# A nanobody against an EthD family reductase

A single phenylalanine sits among the valines and methionines of this binding site, on a strand with helices and a loop nearby. It belongs to our target, an EthD family reductase from Catalinimonas.

Here is the target: MSKVVFIIFRKAGFSHEDCIAELRSDRHISIVSKVKGLNKEILNDVKPNANPNAPDAIGELWFDHDEAMTLAMSSPEMVAANEDASTFLDMEKTYAVMVDEYDNMG

And here is the starting nanobody, our binder: QVQLVESGGGSVQAGGSLRLSCAASGKTSSIKVMGWFRQAPGKEREGVAALLTGDGSTYYADSVKGRFTVSLDNAKNTVYLQMNSLKPEDTALYYCAAGLNEKGLYDFFIFFLYWGQGTQVTVSA

Backbone model:
């Protein structure tokens, strides 16, 4: 399985809690769920901390393999998800990365 | 807000050339990456080429390397796609895209926020 990891920062004027609420809203989830090949979506709510550079959330979108993930990221469904996200996320600071996962204990 | 308008599409014989243009307007200073995608009938949209506005770094899909060249005219806020040695397989609707963040670029797998309407390229055998 392959995943995209989003480093998520809230839009100016939103509290951390409001940003998490938007990410967890039925509206946003229903848009993201239309992304083809999406196996699961994990939202990591970043705990309170003193680091002014810390993200508000770390999102994970999971796919069967790299090709499915790459096609999804340029899909019209992902474009719609990004448009919705732009209403409550800072789109200049927010970014996404593909990752390889190593389970060093498994 | 950024608006993107593509032009330069058309019909050409295999082996021919076309040059696509994408003019950006609005808050163009916030653009960090510009790219070209295409969608053939019945297929998914795929990345073709991308360019970082800061240092001019370019990225290409394997299927177009050596044939297509992406370039930027900063004075006109316009990105170009020079397409040479065209094949029938290049027939598609070509989209311009722009992103505000260059982080996470991996085979031009990046976070594109703005999209144009598309311009048709048709390559006949």
């Amino acid at each position: 399985m392959s995943k995209v990891v989003f480093i998520i920062f809230r839009k100016a004027g939103f509290s951390h809690e409001d940003c998490i609420a938007e990410l967890r809203s039925d509206r946003h989830i229903s848009i993201v769920s239309k992304v083809k090949g999406l196996n699961k979506e994990i939202l990591n709510d970043v705990k309170p901390n003193a680091n002014p550079n810390a993200p508000d959330a770390i999102g994970e979108l999971w796919f069967d393999h790299d090709e499915a993930m790459t096609l999804a990221m340029s899909s019209p469904e992902m474009v719609a998800a990004n448009e919705d996200a732009s209403t409550f996320l800072d789109m200049e600071k927010t970014y996404a990365v593909m990752v390889d996962e190593y389970d060093n204990m498994g | 807000q950024v608006q993107l308008v593509e032009s330069g599409g058309g019909s050409v014989q295999a082996g021919g050339s076309l040059r696509l243009s994408c003019a950006a307007s609005g808050k163009t200073s916030s653009i960090k990456v510009m790219g070209w995608f295409r969608q053939a009938p019945g297929k998914e949209r795929e990345g073709v080429a991308a360019l970082l506005t800061g240092d001019g770094s370019t990225y290409y899909a394997d299927s177009v390397k050596g044939r297509f060249t992406v370039s930027l005219d900063n004075a006109k806020n316009t990105v170009y796609l020079q397409m040479n040695s065209l094949k029938p397989e290049d027939t598609a609707l070509y989209y311009c895209a722009a992103g505000l963040n260059e982080k996470g670029l991996y085979d031009f797998f990046i976070f594109f926020l703005y999209w144009g309407q598309g311009t048709q390229v048709t390559v006949s055998a």

All structures were predicted, and each effect came from comparing modelled interfaces, with nothing measured. Numbering runs sequentially along each chain, without an antibody scheme.

At the start, the binder's CDR3 loop made most of the contacts. Its Phe111 lay against that phenylalanine, target Phe6, its Phe109 against target Val4, Met73 and Met98, and its Asn101 hydrogen-bonded to the backbone of target Glu92, Lys93 and Thr94. Each mutant was built on, and compared with, the best design so far.

## CDR3 and the target's strands

For the I110V+F112W mutant, the predicted strength of binding grew. Neither CDR3 position did much directly: 110 had no lasting contact, and 112 only grazed target Asn82, before and after. But binder Phe109 reached target Ala96 and Val97, and Ser30 in CDR1 gained a hydrogen bond to target Glu92, so perhaps the loop settled differently. Both substitutions were carried forward.

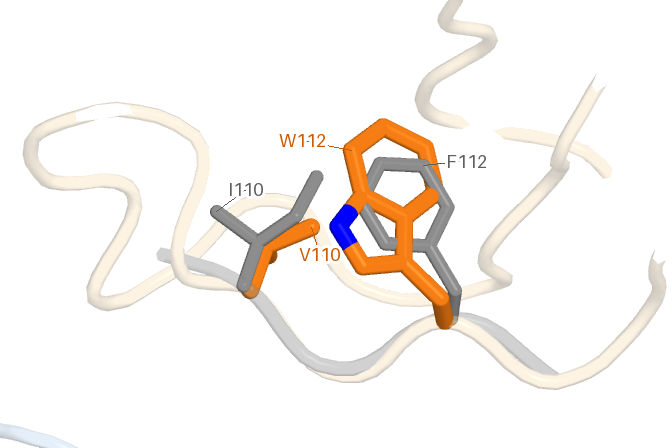
I110V and F112W, with old side chains gray and new ones orange; target residues, blue in these close-ups, are too distant to appear here. These views use one predicted model apiece and draw its polar contacts as dashes; the text follows the consensus of the predictions, so the two can differ.

G54S+D107S+F109Y+L113F brought a large loss of predicted affinity, and no reliable pose. Binder Gly54, in CDR2, and Asp107 had made no lasting contact. Tyr109, though, brought a hydroxyl to a greasy patch, and Phe113 added bulk where leucine had met target Asn82 and Met91. Either might have hurt.

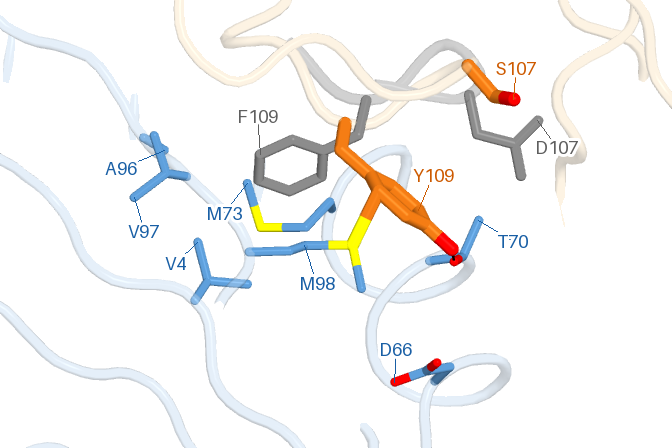
F109Y and D107S, with target Val4, Met73 and Met98.

Next came K27R+G104S+Y106L+F111Y, and the resulting binder was predicted to be looser. Its Ser104 gained a hydrogen bond to the backbone of target Ala96, and its Tyr111 one to target Asn82. However, Leu106 only brushed target Met98, where tyrosine had packed, and CDR1 lost its hydrogen bond to target Glu92. New hydrogen bonds need not repay what is lost elsewhere.

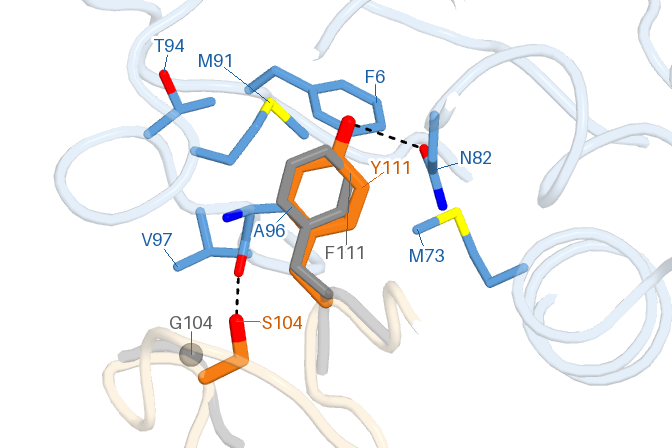
F111Y and G104S, with target Phe6, Asn82 and Ala96.

Against this target, G54S+Y106R+D107S+L113F was computed to be strongly unfavorable, with no dependable pose. Arginine put a charge where binder Tyr106 had covered target Met98. G54S, D107S and L113F had also appeared together earlier, casting suspicion on that group without singling out a member.

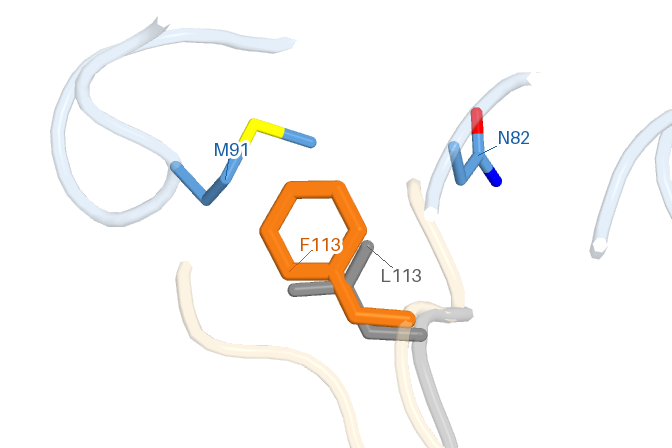
L113F, with target Asn82 and Met91.

## Around the target's Glu92 and Tyr95

With K103N+G104E, predicted binding weakened. Binder Lys103 had rested against target Tyr95, whereas the shorter asparagine merely grazed Ala96, and Glu104 found no steady partner. Binder Ser30 and Asn101 also lost hydrogen bonds, to target Glu92 and Lys93 respectively. Position 103 may need length to lie along the tyrosine ring.

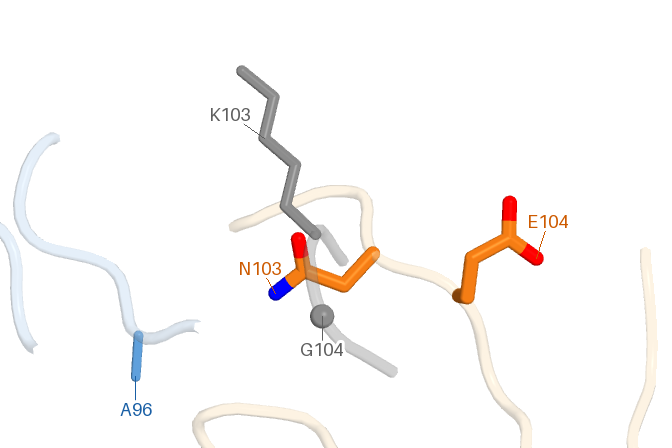
K103N and G104E near target Ala96, with the old binder laid onto the new pose.

The L100I+G104K+F111Y+L113V mutant showed a steep drop in predicted affinity and could not be placed with confidence. Binder Leu100, Phe111 and Leu113 had all touched target Met91. Isoleucine and valine branch close to the backbone and may have fitted poorly there, though the other substitutions could also have contributed.

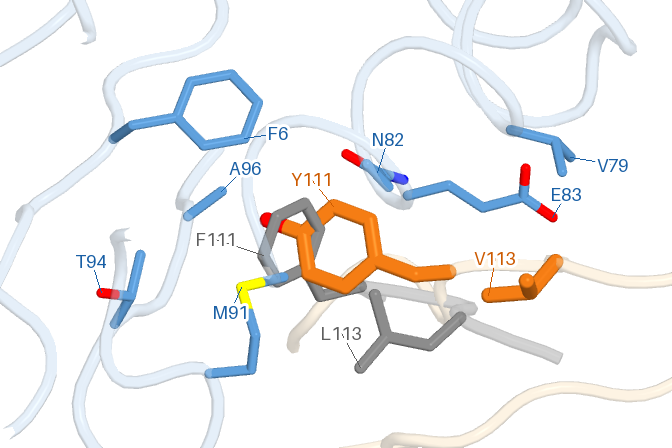
F111Y and L113V, with target Phe6, Asn82 and Met91.

When S30D+G104P was evaluated, the model gave a far looser binder with no trustworthy pose. Aspartate replaced the binder serine that had bonded to target Glu92. Proline replaced a glycine skirting target Ala96 and Val97, and its rigid ring may have denied CDR3 the shape it needed.

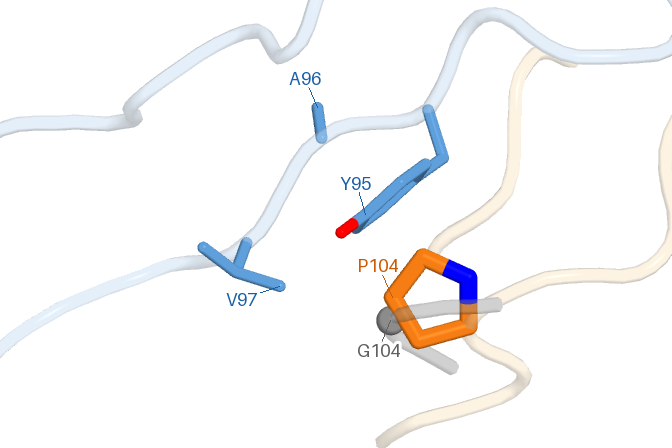
G104P, with target Tyr95, Ala96 and Val97.

## The methionine patches

L100K+F109L was predicted to be highly unfavorable, and the pose became uncertain. Lysine brought a charge to binder position 100, where leucine had lain against target Met91 and Glu92. Leucine at 109 remained hydrophobic but lacked the broad ring that had spanned target Val4, Met73 and Met98.

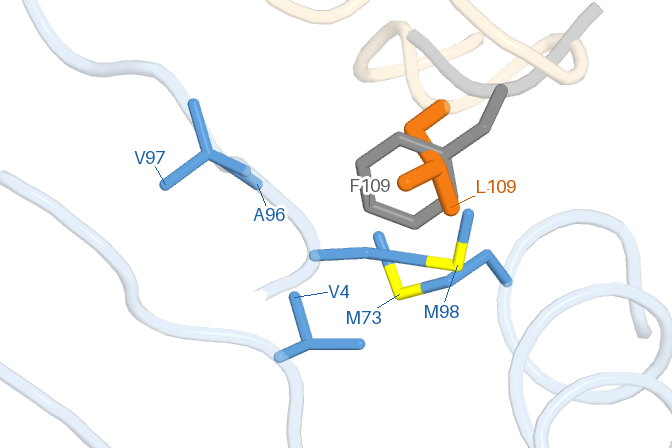
F109L, with target Val4, Met73 and Met98.

For L100W+F109Q, modelled binding fell sharply, again without a convincing pose. The same binder positions now carried a much bulkier residue at 100 and a polar one at 109. Burying an amide among valines and methionines is generally costly.

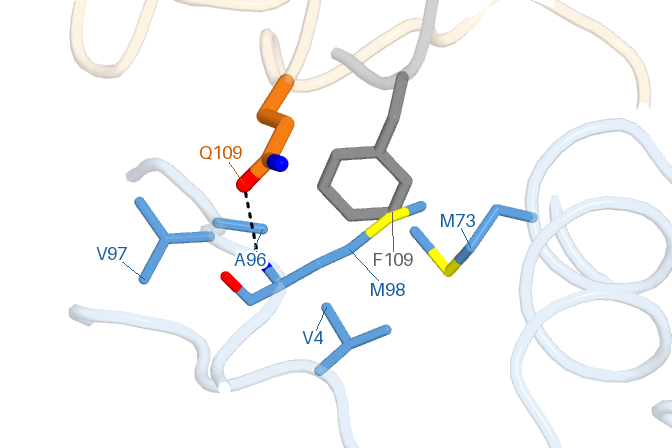
F109Q, with target Val4, Met73, Val97 and Met98.

Y106L+L113N produced a large predicted affinity loss and no credible placement. Y106L had appeared earlier in a mutant that kept its pose, which suggests trouble at binder position 113, where a polar asparagine replaced the leucine against target Met91.

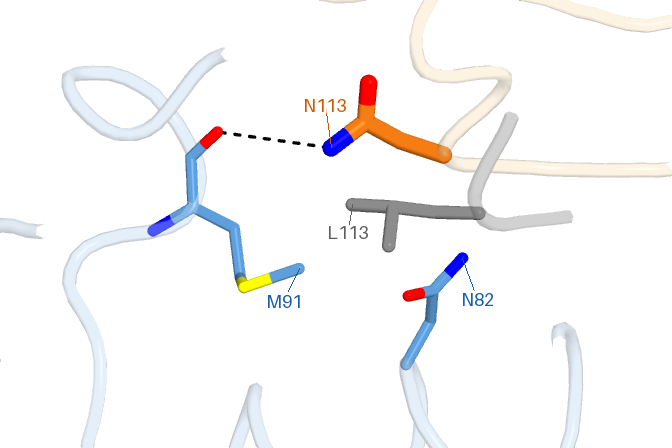
L113N, with target Asn82 and Met91.

## The backbone hydrogen bonds and the aromatic core

The mutant under test was then L100M+N101W+F109H+F111L, predicted to bind far more loosely and with no settled pose. Tryptophan could hardly reproduce the bonds from binder Asn101's small amide to the target backbone, and both central phenylalanines changed too, so the cause could not be isolated.

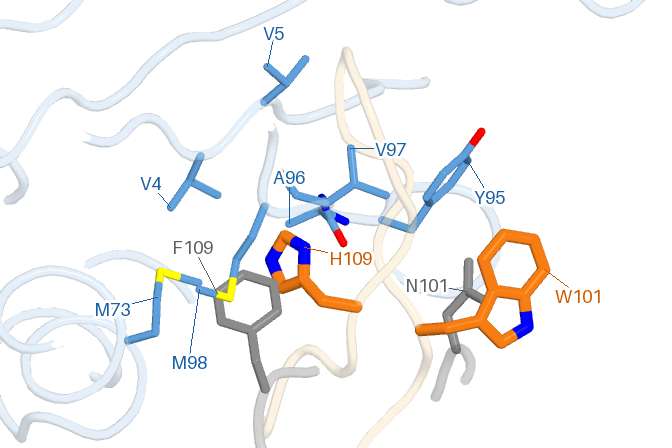
N101W and F109H near target Tyr95, Val4 and Met98, with the mutant laid onto the earlier design's pose.

The computed verdict on N101K+F109V was strongly unfavorable, with the pose left in doubt. Lysine, unlike asparagine, cannot both donate and accept hydrogen bonds, and valine offered much less surface than binder Phe109 to the patch around target Met73.

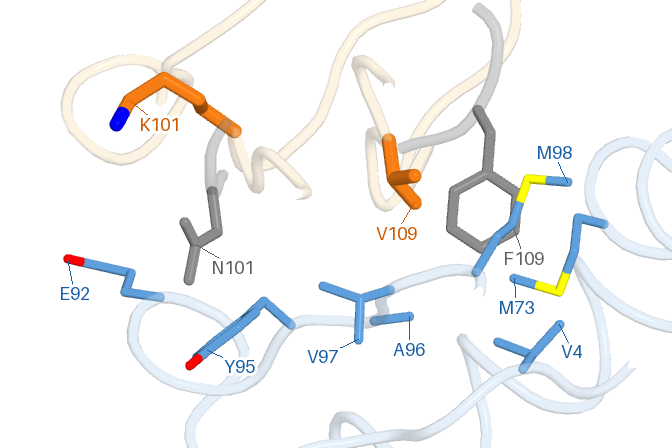
F109V and N101K near target Met73, Met98 and Glu92, with the mutant laid onto the earlier design's pose.

With N101S+G104R+F109L+F111L, predicted binding strength shrank greatly, and no reliable pose emerged. Serine at binder 101 was still polar but perhaps too short to reach the target backbone, while leucines replaced the rings that had faced target Phe6 and Met98.

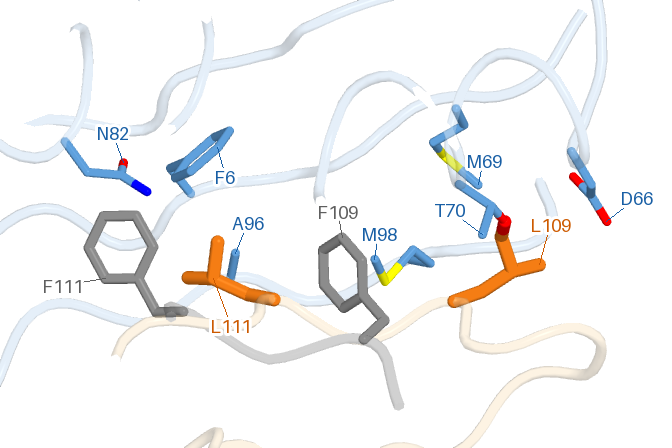
F109L and F111L, with target Phe6, Asn82 and Met98.

F111L+W112N gave a predicted loss of affinity. Binder Leu111 kept target Phe6 and Thr94 and reached Tyr95 and Ala96, but gave up Asn82 and Met91, while position 112 still only grazed Asn82. Binder Phe109 also slipped off target Ala96 and Val97. Leucine seemed too small to bridge from the strands to the helix.

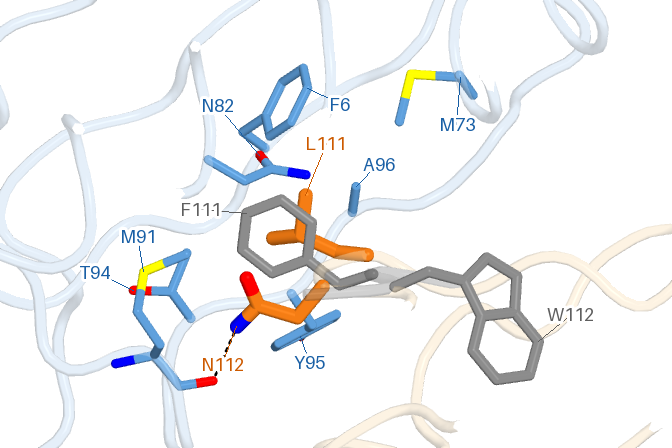
F111L and W112N, with target Phe6, Asn82, Met91 and Thr94.

## The rim and the center

We then had K27Y+L100Y, which was modelled as a looser binder. Its Tyr27, in CDR1, hydrogen-bonded to target Glu92, which the lysine had only brushed, and its Tyr100 kept leucine's contacts with Met91 and Glu92. The contacts did not explain the loss.

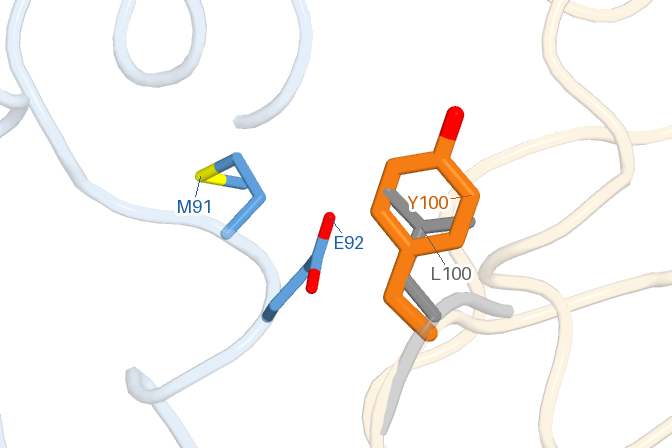
L100Y, with target Met91 and Glu92.

G99A+F109W was predicted to be favorable. Binder position 99 had no lasting contact either way, and Trp109 held target Val4, Met73 and Met98 while letting go of Ala96 and Val97. Binder Phe111 picked up Ala96, and framework Arg45 bonded to target Ser74. Alanine may have steadied the loop, but neither substitution could claim the credit alone. Both were carried forward.

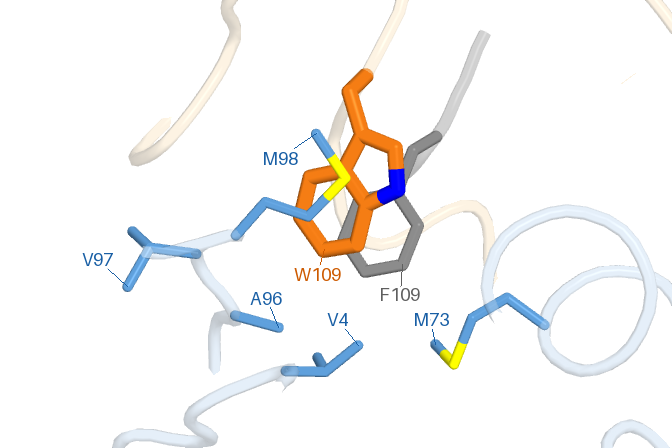
F109W, with target Val4, Met73 and Met98.

For Y106S+L113A, predicted binding weakened. Binder Tyr106 had no steady contact by then, and neither did serine. Ala113 kept target Met91 but lost Asn82, and the framework contacts shifted, with binder Arg45 losing target Ser74. The smaller residue at 113 probably left a gap.

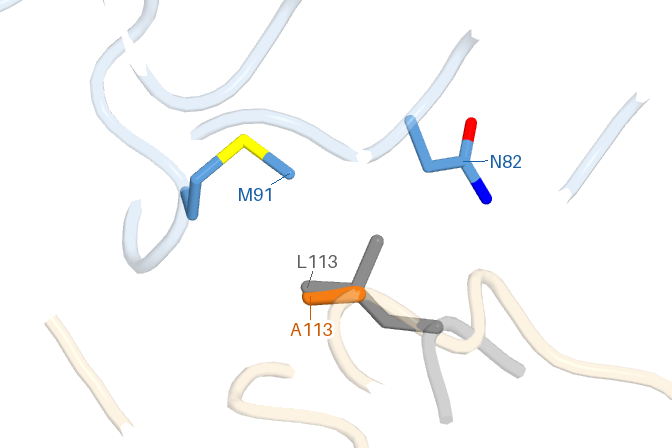
L113A, with target Asn82 and Met91.

S30D+K103R+W109F+F111W gave a gain in predicted affinity, and all four substitutions were carried forward. Binder Trp111 kept target Phe6 and Met91 and added a hydrogen bond to Asn82, plausibly through its ring NH. The restored Phe109 regained target Ala96 and Val97, and Arg103 lay against Tyr95 as lysine had. Binder Asp30 traded a hydrogen bond to target Glu92 for a like-charge encounter, so it may have been tolerated more than helpful.

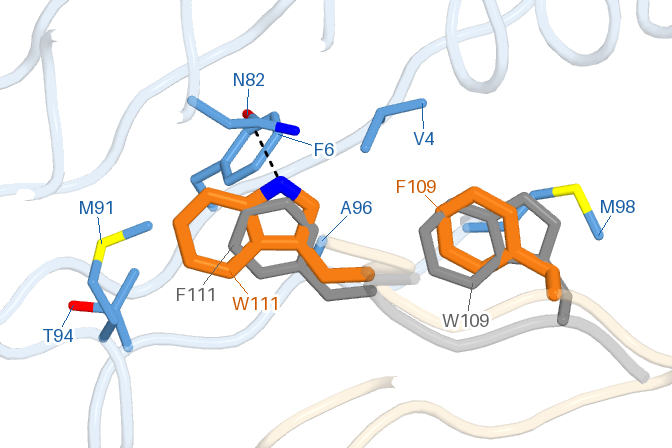
F111W and W109F, with target Val4, Phe6, Asn82 and Met98.

Evaluating R103G+W111F gave a binder predicted to be far looser. Its Gly103 only skimmed target Tyr95, and its Phe111 lost the hydrogen bond to Asn82 and the contact with Ala96. Both losses probably mattered, although their shares could not be separated.

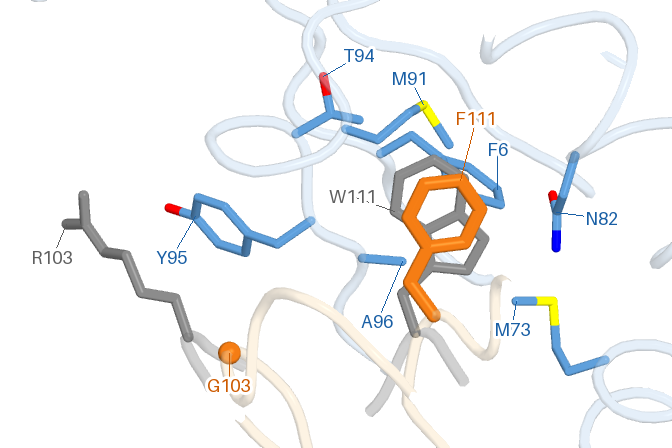
W111F and R103G, with target Phe6, Asn82 and Tyr95.

## What this target wants

The best design overall carried S30D+G99A+K103R+I110V+F111W+F112W. It was predicted to bind far better than the start, with a confidently modelled interface.

Its sequence was: QVQLVESGGGSVQAGGSLRLSCAASGKTSDIKVMGWFRQAPGKEREGVAALLTGDGSTYYADSVKGRFTVSLDNAKNTVYLQMNSLKPEDTALYYCAAALNERGLYDFFVWWLYWGQGTQVTVSA

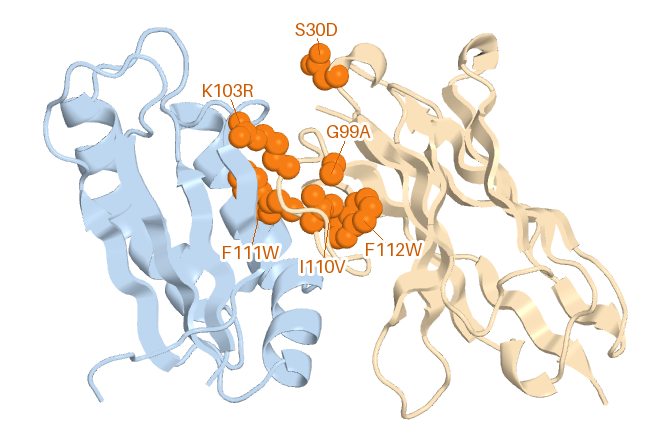
The final complex, with the target pale blue, the binder pale orange, and side chains that differ from the start as orange spheres.

Every mutant combined substitutions, so these preferences are inferences. The predictions favor two large aromatics in the binder's CDR3: phenylalanine or tryptophan at 109, against target Val4, Met73 and Met98, and tryptophan at 111, covering target Phe6 and Met91 while bonding to Asn82. Around them, they favor asparagine at 101 for the target backbone, a long arginine or lysine at 103 along target Tyr95, leucines at 100 and 113 against target Met91, glycine at 104, and tyrosine at 106 near target Met98.

They argue against smaller or more polar side chains at binder position 109, shortening 103, and replacing Asn101 or Leu113. On this largely hydrophobic site, the predictions favor an added hydrogen bond only when the surrounding packing is preserved.